# A nanobody on the helical face of a carrier domain

Let's begin with the surface the binder covers. It belongs to a carrier domain-containing protein from Verrucomicrobiales, and it is mostly helical: a patch of isoleucines and methionines, with polar and charged residues around it.

Here is the target: MNVTQTVLEFFDSRGGLPGSTEQEKLACAYLDAKVIDSMGIIDMISHFEDTFGIRFEADDMQSEEFQTVGGLVQVIEKLRAAA

And here is our starting design, a 126-residue nanobody: EVQLQASGGGLVQAGGSLRLSCAASGRLSRVKIMAWFRQAPGKEREFVTAILWFVPGTSYTDSVKGRFTISRDNAKNTVYLEMNSLKPEDTAVYYCATTYSSPRRGYLIAEKYDYWGQGTQVTVSS

The two are predicted to dock like this:
């Protein structure tokens, strides 16, 4: 399962991301752009933890990478490699 | 293991205010959510409010929206519940709770939470 594709599909199912190219979508600061509602982040975290068999921790969730779609992909890749 | 200690309850007249605290200790790095539940005599625990621990996000049950405010201070590992415009129907034991699990939409359901504080009594007189 491609991490990038899975992450993009998650956001697509919830109204999509701004941008016309994959690169533009990956650059999205999805927390600031209001593309996820108030508690939608817990659904996102839970979904990716279950899908990839990972656990996000404080350092992951507070990281600069966690703030963008592309950075989120990098965090997930890192956590999968460590699992 | 997470240990939670709720405090700040008391007796207050209708229209009054109280501030509850929930101090957390133990391994908090995997905690995603903290919640307040309440239980009135003869009733099941019911969801009041929740806050996401390391990212933005809050939720409130409809009956407390606009009156209650949940907040957190990660440096002190503490969650607060500011309760204003209190009504007799807010009378209950208030519990804070958390889990390492990822409850998704189940964050409203008490049985999805693994770690519970002892309750603090809130009594609102008419």
């Amino acid at each position: 399962m491609n991490v990038t594709q899975t992450v993009l599909e998650f956001f697509d199912s919830r109204g999509g991301l701004p941008g016309s190219t994959e690169q533009e979508k990956l650059a999205c600061a999805y927390l600031d752009a209001k593309v996820i509602d108030s508690m939608g982040i817990i659904d996102m975290i839970s979904h990716f933890e279950d899908t990839f068999g990972i656990r996000f921790e404080a350092d992951d969730m507070q990281s600069e990478e966690f703030q963008t779609v592309g950075g989120l992909v990098q965090v997930i890749e890192k956590l999968r490699a460590a699992a | 293991e997470v240990q939670l200690q709720a405090s700040g309850g008391g007796l207050v007249q209708a229209g009054g205010s109280l501030r509850l605290s929930c101090a957390a200790s133990g391994r908090l790095s995997r905690v995603k959510i903290m919640a307040w539940f309440r239980q009135a005599p003869g009733k099941e625990r019911e969801f009041v409010t929740a806050i996401l621990w390391f990212v933005p996000g809050t939720s409130y049950t409809d009956s407390v929206k606009g009156r209650f405010t949940i907040s957190r201070d990660n440096a002190k590992n503490t969650v607060y519940l500011e309760m204003n415009s209190l009504k007799p129907e807010d009378t209950a034991v208030y519990y804070c709770a958390t889990t390492y699990s990822s409850p998704r939409r189940g964050y409203l359901i008490a049985e999805k939470y693994d770690y519970w504080g002892q309750g603090t009594q809130v009594t609102v007189s008419s």

Nothing here is measured; the structures and the effects on binding are all computational predictions. Numbering runs sequentially along each chain, without an antibody scheme.

At the outset, all three of the nanobody's binding loops take part. CDR1 pairs with the target's Glu49 and Glu57, CDR2 lies on the hydrophobic patch, and CDR3 reaches the target's Asp43, Ser46 and Asp50. At each step, a script makes replacements in the best design so far, which we'll call the baseline.

## The CDR1 and CDR3 side

We start with S29K. The binder's Ser29, in CDR1, shares a backbone hydrogen bond with the target's Ala58. Compared with the baseline, S29K is predicted to roughly preserve affinity. Lysine makes the same bond, probably because a link between two backbones asks little of the side chain. We keep the serine.

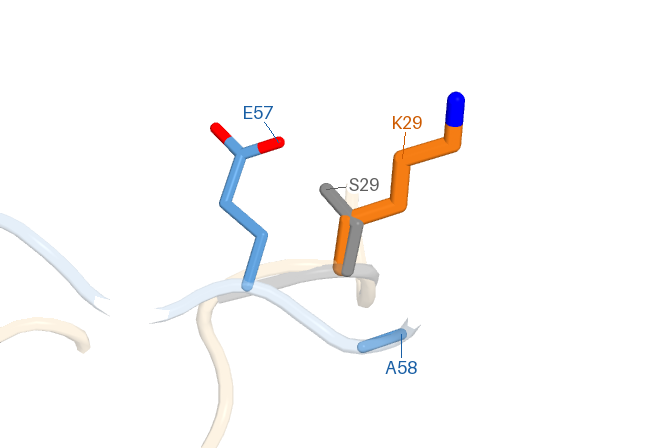
S29K beside the target's Glu57 and Ala58, with the old side chain in gray, the new one in orange and target residues in blue. These views use one predicted model apiece and draw its polar contacts as dashes; the discussion ignores those that don't recur across predictions.

Next comes I33Y+S101G. In CDR1, Ile33 grazes the target's Met39, while Ser101 in CDR3 has no lasting contact. The predicted interface is better than the baseline's, so we carry both forward. Tyr33 rests on the target's Ile42, and Gly101 brushes its Arg55. The whole pose shifts: the binder's Ser29 and Arg30 give up contacts, while CDR2 gains them with the target's Ser38, Ile41 and Ile45. That reseating may be the benefit, but we can't credit either replacement alone.

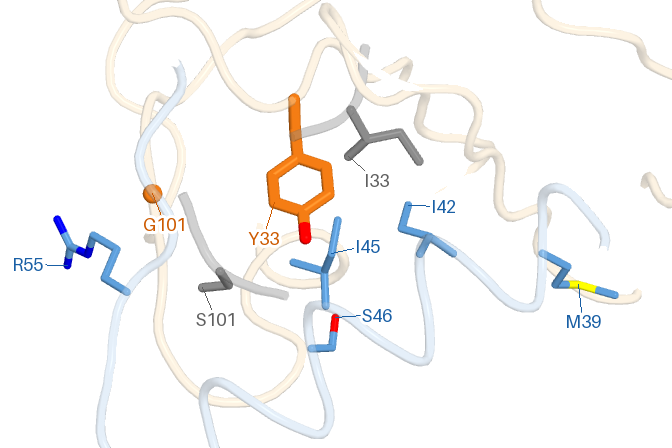
I33Y+S101G with the target's Met39, Ile42, Ile45, Ser46 and Arg55.

## The hydrophobic patch and its charged rim

Now take F54Q. Phe54, in CDR2, lies against the target's Ala58 and Gln62. Against the baseline, this variant loses heavily on predicted affinity. No reliable bound arrangement emerges, so we have no new contacts to inspect. A flexible, polar amide may be a poor match for the surface the ring covers.

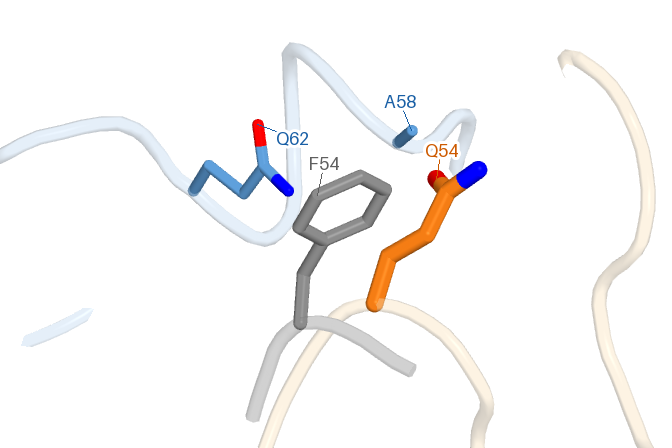
F54Q with the target's Ala58 and Gln62.

R104D reverses a charge in CDR3, where Arg104 leans on the target's Asp50. Its predicted status is diminished affinity versus the baseline. The new aspartate finds no stable partner, plausibly because it is shorter and carries the same charge as that part of the target.

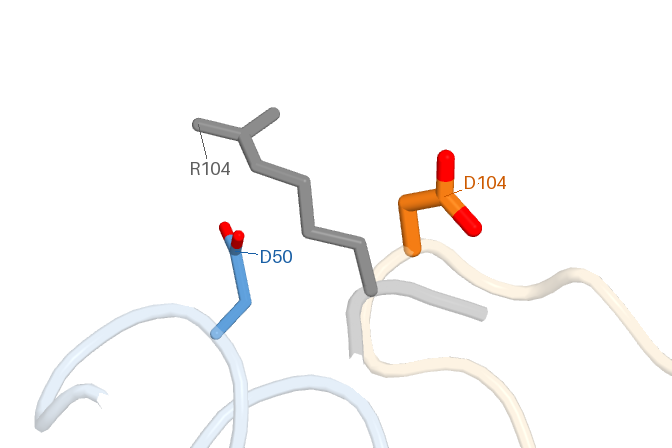
R104D with the target's Asp50.

Back in CDR2, V55P replaces a valine nestled against the target's Met61 and Phe66. It is predicted to reduce affinity sharply from the baseline. The binder can no longer be placed with confidence. Proline restricts the backbone and removes its amide hydrogen, so it may distort the loop.

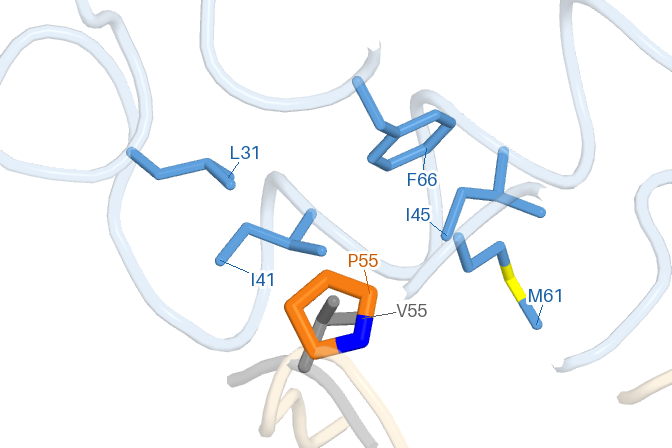
V55P among the target's Leu31, Ile41, Ile45, Met61 and Phe66.

What about K32R? Lys32, in CDR1, forms a salt bridge with the target's Glu49, donates a hydrogen bond to its Phe56 backbone and lies along its Met61. The modelled interface comes out far worse than the baseline's, with no dependable pose. The charge is unchanged, so the likely problem is shape: arginine's broad, flat tip may not fit where lysine's compact one does.

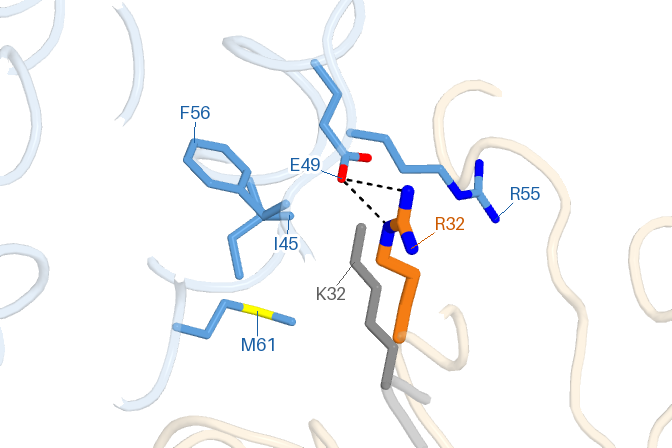
K32R with the target's Ile45, Glu49, Arg55, Phe56 and Met61.

With L52K, we change a CDR2 leucine that sits on the target's Ile42 and Ile45. Against the baseline, the variant is expected to lose a great deal of affinity. Its placement is uncertain, but burying a charge against isoleucines would ordinarily be costly.

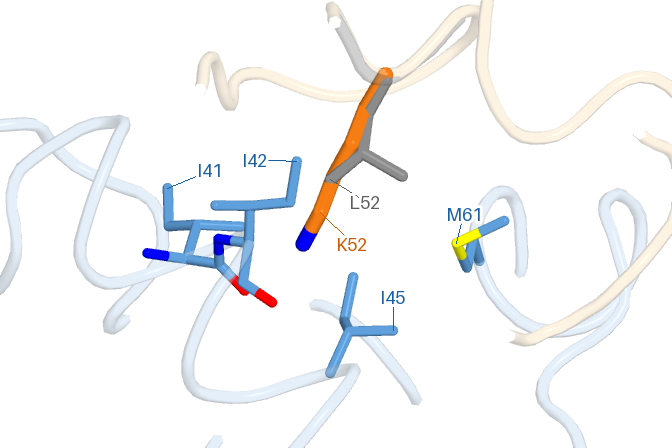
L52K, laid onto the earlier design's pose, with the target's Ile41, Ile42, Ile45 and Met61.

## Around the target's Ser38 and Arg55

G57A adds a methyl group to CDR2, where Gly57 lightly touches the target's Ser38, Ile41 and Ile42. Predicted affinity is greatly diminished versus the baseline, and no convincing complex forms in the model. Perhaps there is no room for a side chain, or the loop needs backbone angles that only glycine adopts easily.

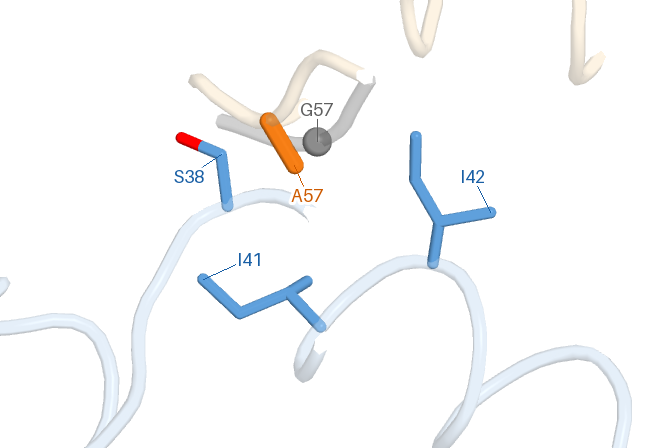
G57A with the target's Ser38, Ile41 and Ile42.

Next door is T58Y. The binder's Thr58 holds the target's Ser38 through a hydrogen bond between backbones and another involving a side chain. T58Y is predicted to reduce affinity far below the baseline's. We get no trustworthy pose, and the ring may simply be too large where the two backbones run so close.

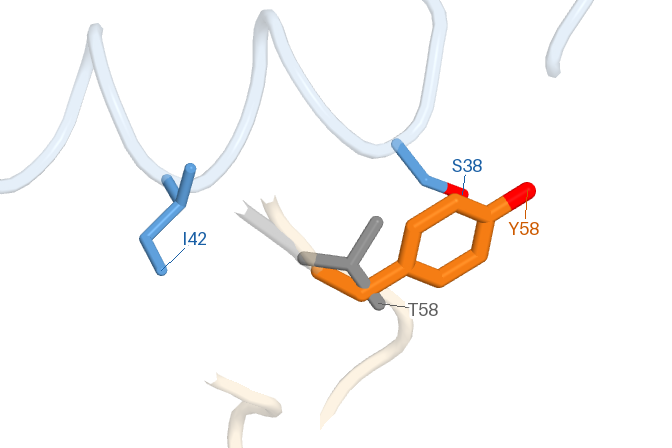
T58Y with the target's Ser38 and Ile42.

Over in CDR3, we try G101P+S102N. Both old residues skim the target's Arg55, and Ser102 also skims its Glu49. The computed interface is about equal to the baseline's. Pro101 still only brushes that arginine, while Asn102 gains a backbone hydrogen bond to it. The added bond brings the pair no evident net gain, and the baseline stands.

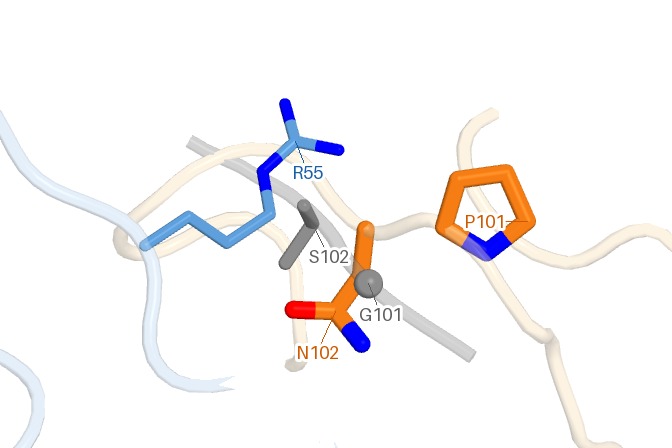
G101P+S102N near the target's Arg55, with the old binder laid onto the new pose.

F54G+G57K changes two CDR2 residues: the ring on the target's Ala58 and Gln62, and the glycine beside its Ser38, Ile41 and Ile42. Against the baseline, the pair loses badly on predicted affinity, and its pose is unresolved. Lysine may crowd position 57, as we suspect alanine does, though this step can't separate that from losing the ring.

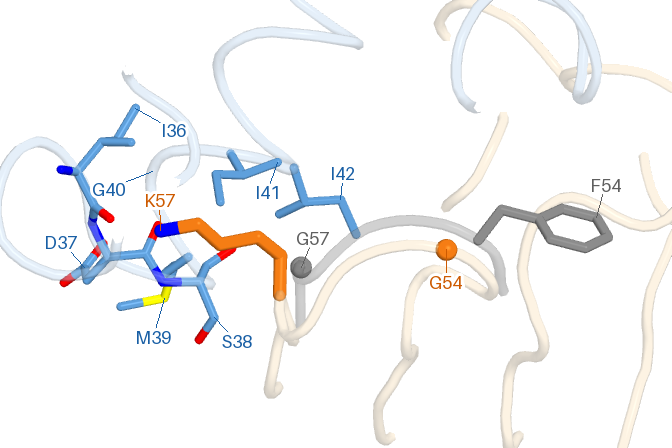
F54G+G57K, laid onto the earlier design's pose, with the target's Ile36 through Ile42.

Now T58V, which swaps a hydroxyl for a methyl on the threonine bonded to the target's Ser38. Predicted affinity improves over the baseline, and we carry valine forward. The backbone bond survives, and the other hydrogen bond gives way to packing against the same serine. The site seems to suit threonine's compact, branched shape without needing its polarity.

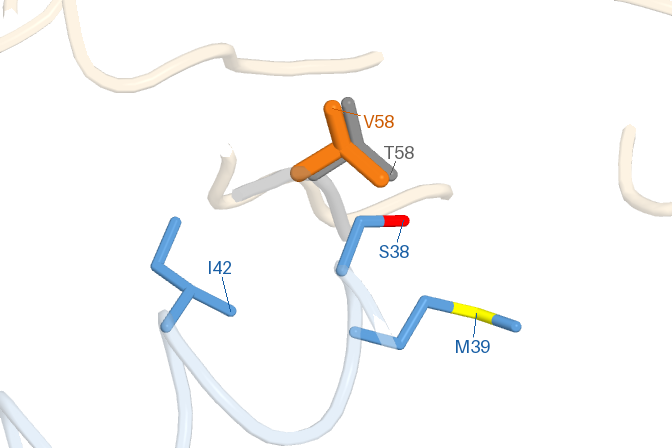
T58V with the target's Ser38, Met39 and Ile42.

V58M then lengthens that side chain, where valine both packs and bonds with the target's Ser38. The predicted interface is far worse than the new baseline's. Methionine keeps both interactions, but the binder's Leu52 loses the target's Met61, and Gly101 loses a backbone hydrogen bond that the baseline makes to the target's Arg55. A longer side chain may nudge the binder out of position. Valine stays.

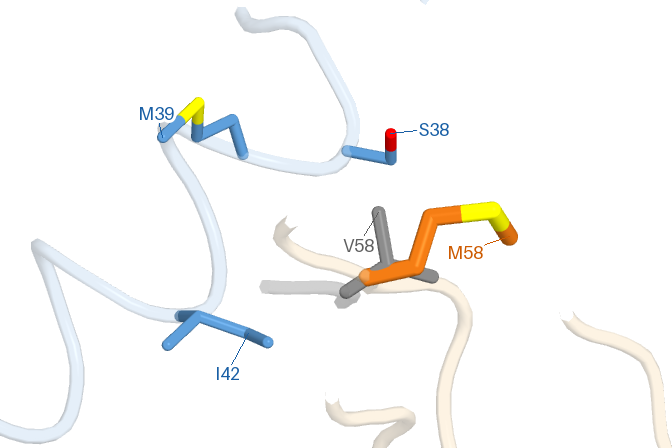
V58M with the target's Ser38, Met39 and Ile42.

## CDR3 and the packing around CDR2

K112E reverses the charge of Lys112, a CDR3 residue with no persistent target contact. Against the baseline, this variant wins on predicted affinity, and we adopt it. Glu112 has no steady partner either. Elsewhere, the binder's framework Tyr60 meets the target's Met39, and Ser102 gains packing with the target's Arg55 and a backbone hydrogen bond to its Glu57. Meanwhile, the binder's Gly101, Arg104 and Arg105 lose contacts. The effect looks indirect, and the contacts don't establish its cause.

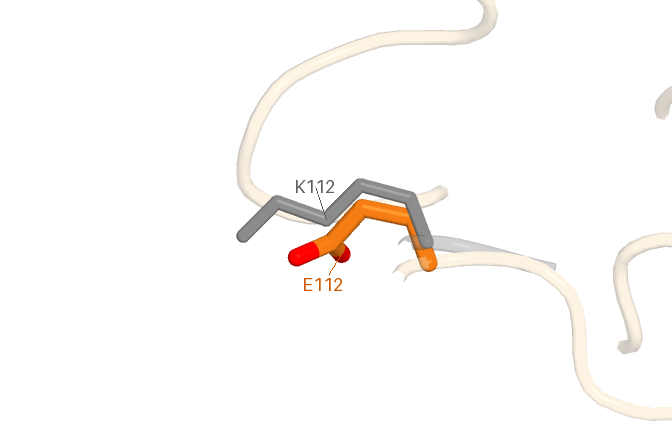
K112E, with no target residue close enough to be drawn.

Here is F54G on its own, removing the ring that covers the target's Ala58 and Gln62. Computed affinity is diminished versus the baseline. Glycine only just reaches that glutamine, so lost packing is a likely reason. The earlier F54Q suffers more, on a different baseline, which suggests that an ill-suited side chain can cost more than none.

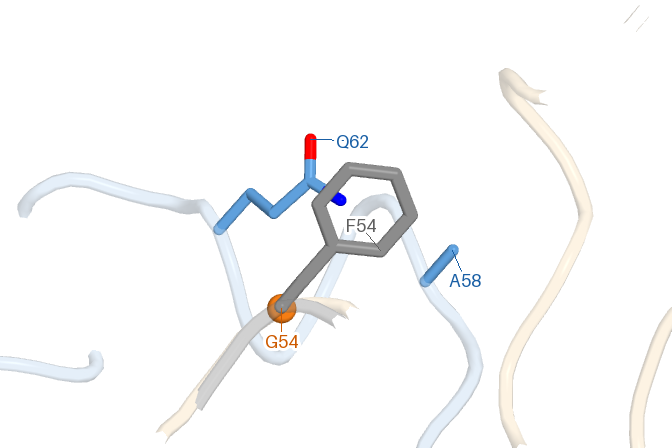
F54G with the target's Ala58 and Gln62.

F54T+P56S replaces the same ring along with CDR2's Pro56, which rests on the target's Leu31 and Ile41. Compared with the baseline, the pair is predicted to reduce affinity greatly. Thr54 keeps the target's Gln62 but loses its Ala58, and Ser56 merely grazes its Ser38 and Ile41. Small polar groups probably cover these surfaces poorly, though we can't apportion the loss.

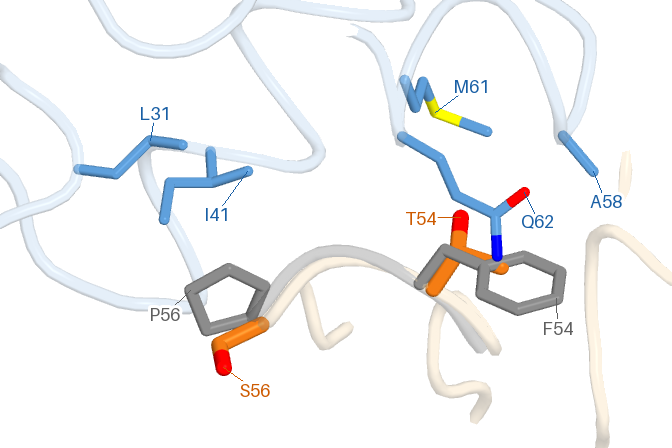
F54T+P56S with the target's Leu31, Ile41, Ala58, Met61 and Gln62.

Y107L changes a CDR3 tyrosine that presses on the target's Ile42. The modelled interface is worse than the baseline's. Leucine holds no steady contact, so hydrophobic character alone seems insufficient without the ring's reach.

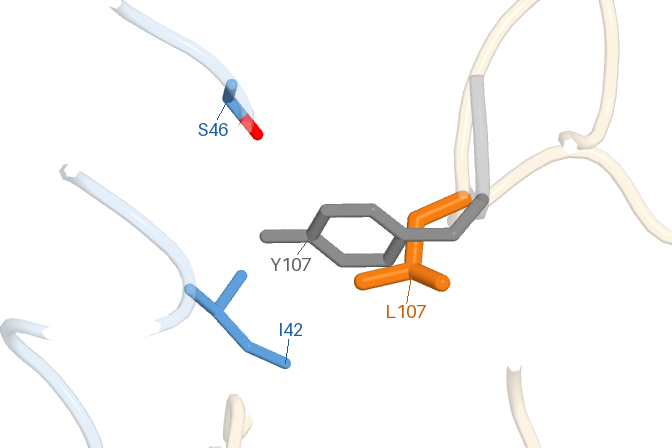
Y107L with the target's Ile42 and Ser46.

Consider V31I+L52Y. Val31 in CDR1 just touches the target's Ala58, while Leu52 in CDR2 sits against its Ile42 and Met61. Against the baseline, the variant loses by a wide margin on predicted affinity. Ile31 makes the same faint contact, and Tyr52 keeps leucine's partners while adding the target's Ile45. But the binder's Tyr33 comes off the target's Ile42, and Ser102 loses its backbone bond to the target's Glu57. The larger ring may displace its neighbours, although neither replacement is tested alone.

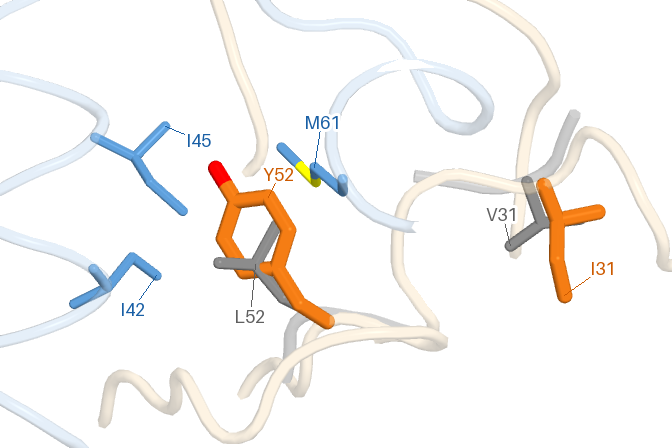
V31I+L52Y with the target's Ile42, Ile45 and Met61.

## The interface as a whole

Our best design carries I33Y+T58V+S101G+K112E. Its interface is modelled with confidence, and it is predicted to bind far better than the start.

Here is its sequence: EVQLQASGGGLVQAGGSLRLSCAASGRLSRVKYMAWFRQAPGKEREFVTAILWFVPGVSYTDSVKGRFTISRDNAKNTVYLEMNSLKPEDTAVYYCATTYGSPRRGYLIAEEYDYWGQGTQVTVSS

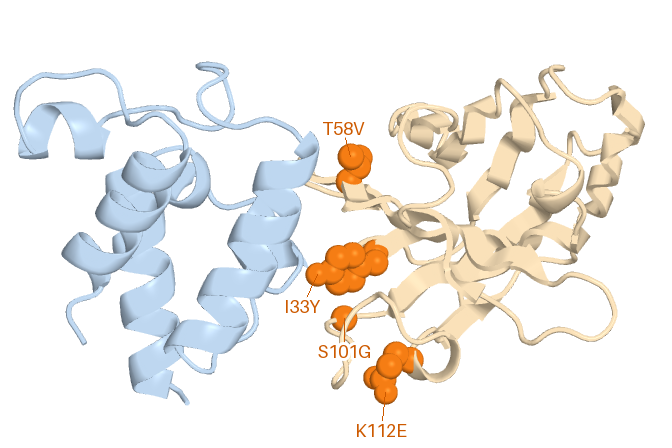
The whole final complex, with the target in pale blue, the binder in pale orange and side chains that differ from the start as orange spheres.

So what does this target want? The predictions favor a closely fitted, hydrophobic CDR2. That means Leu52 on the target's Ile42 and Met61, a Phe54 ring over its Ala58 and Gln62, Val55 on its Met61 and Phe66, and Pro56 on its Leu31 and Ile41. Beside the target's Ser38, they favor glycine at binder position 57 and a compact valine at 58, with the backbone hydrogen bond intact.

Around that core, they favor the binder's Lys32 paired with the target's Glu49, and Tyr107 reaching the target's Ile42. The binder's Tyr33 shares that isoleucine, though its benefit is seen only together with Gly101. In CDR3, Ser102 meets the target's Arg55 and Glu57, and glutamate is preferred to lysine at 112, apparently indirectly.

The predictions argue against a charge at binder position 52, a small or polar residue at 54, proline at 55, a side chain at 57, and anything long or bulky at 58. They also disfavor arginine at 32, aspartate at 104 and leucine at 107. On this surface, the size and shape of a side chain appear to matter as much as its chemical class.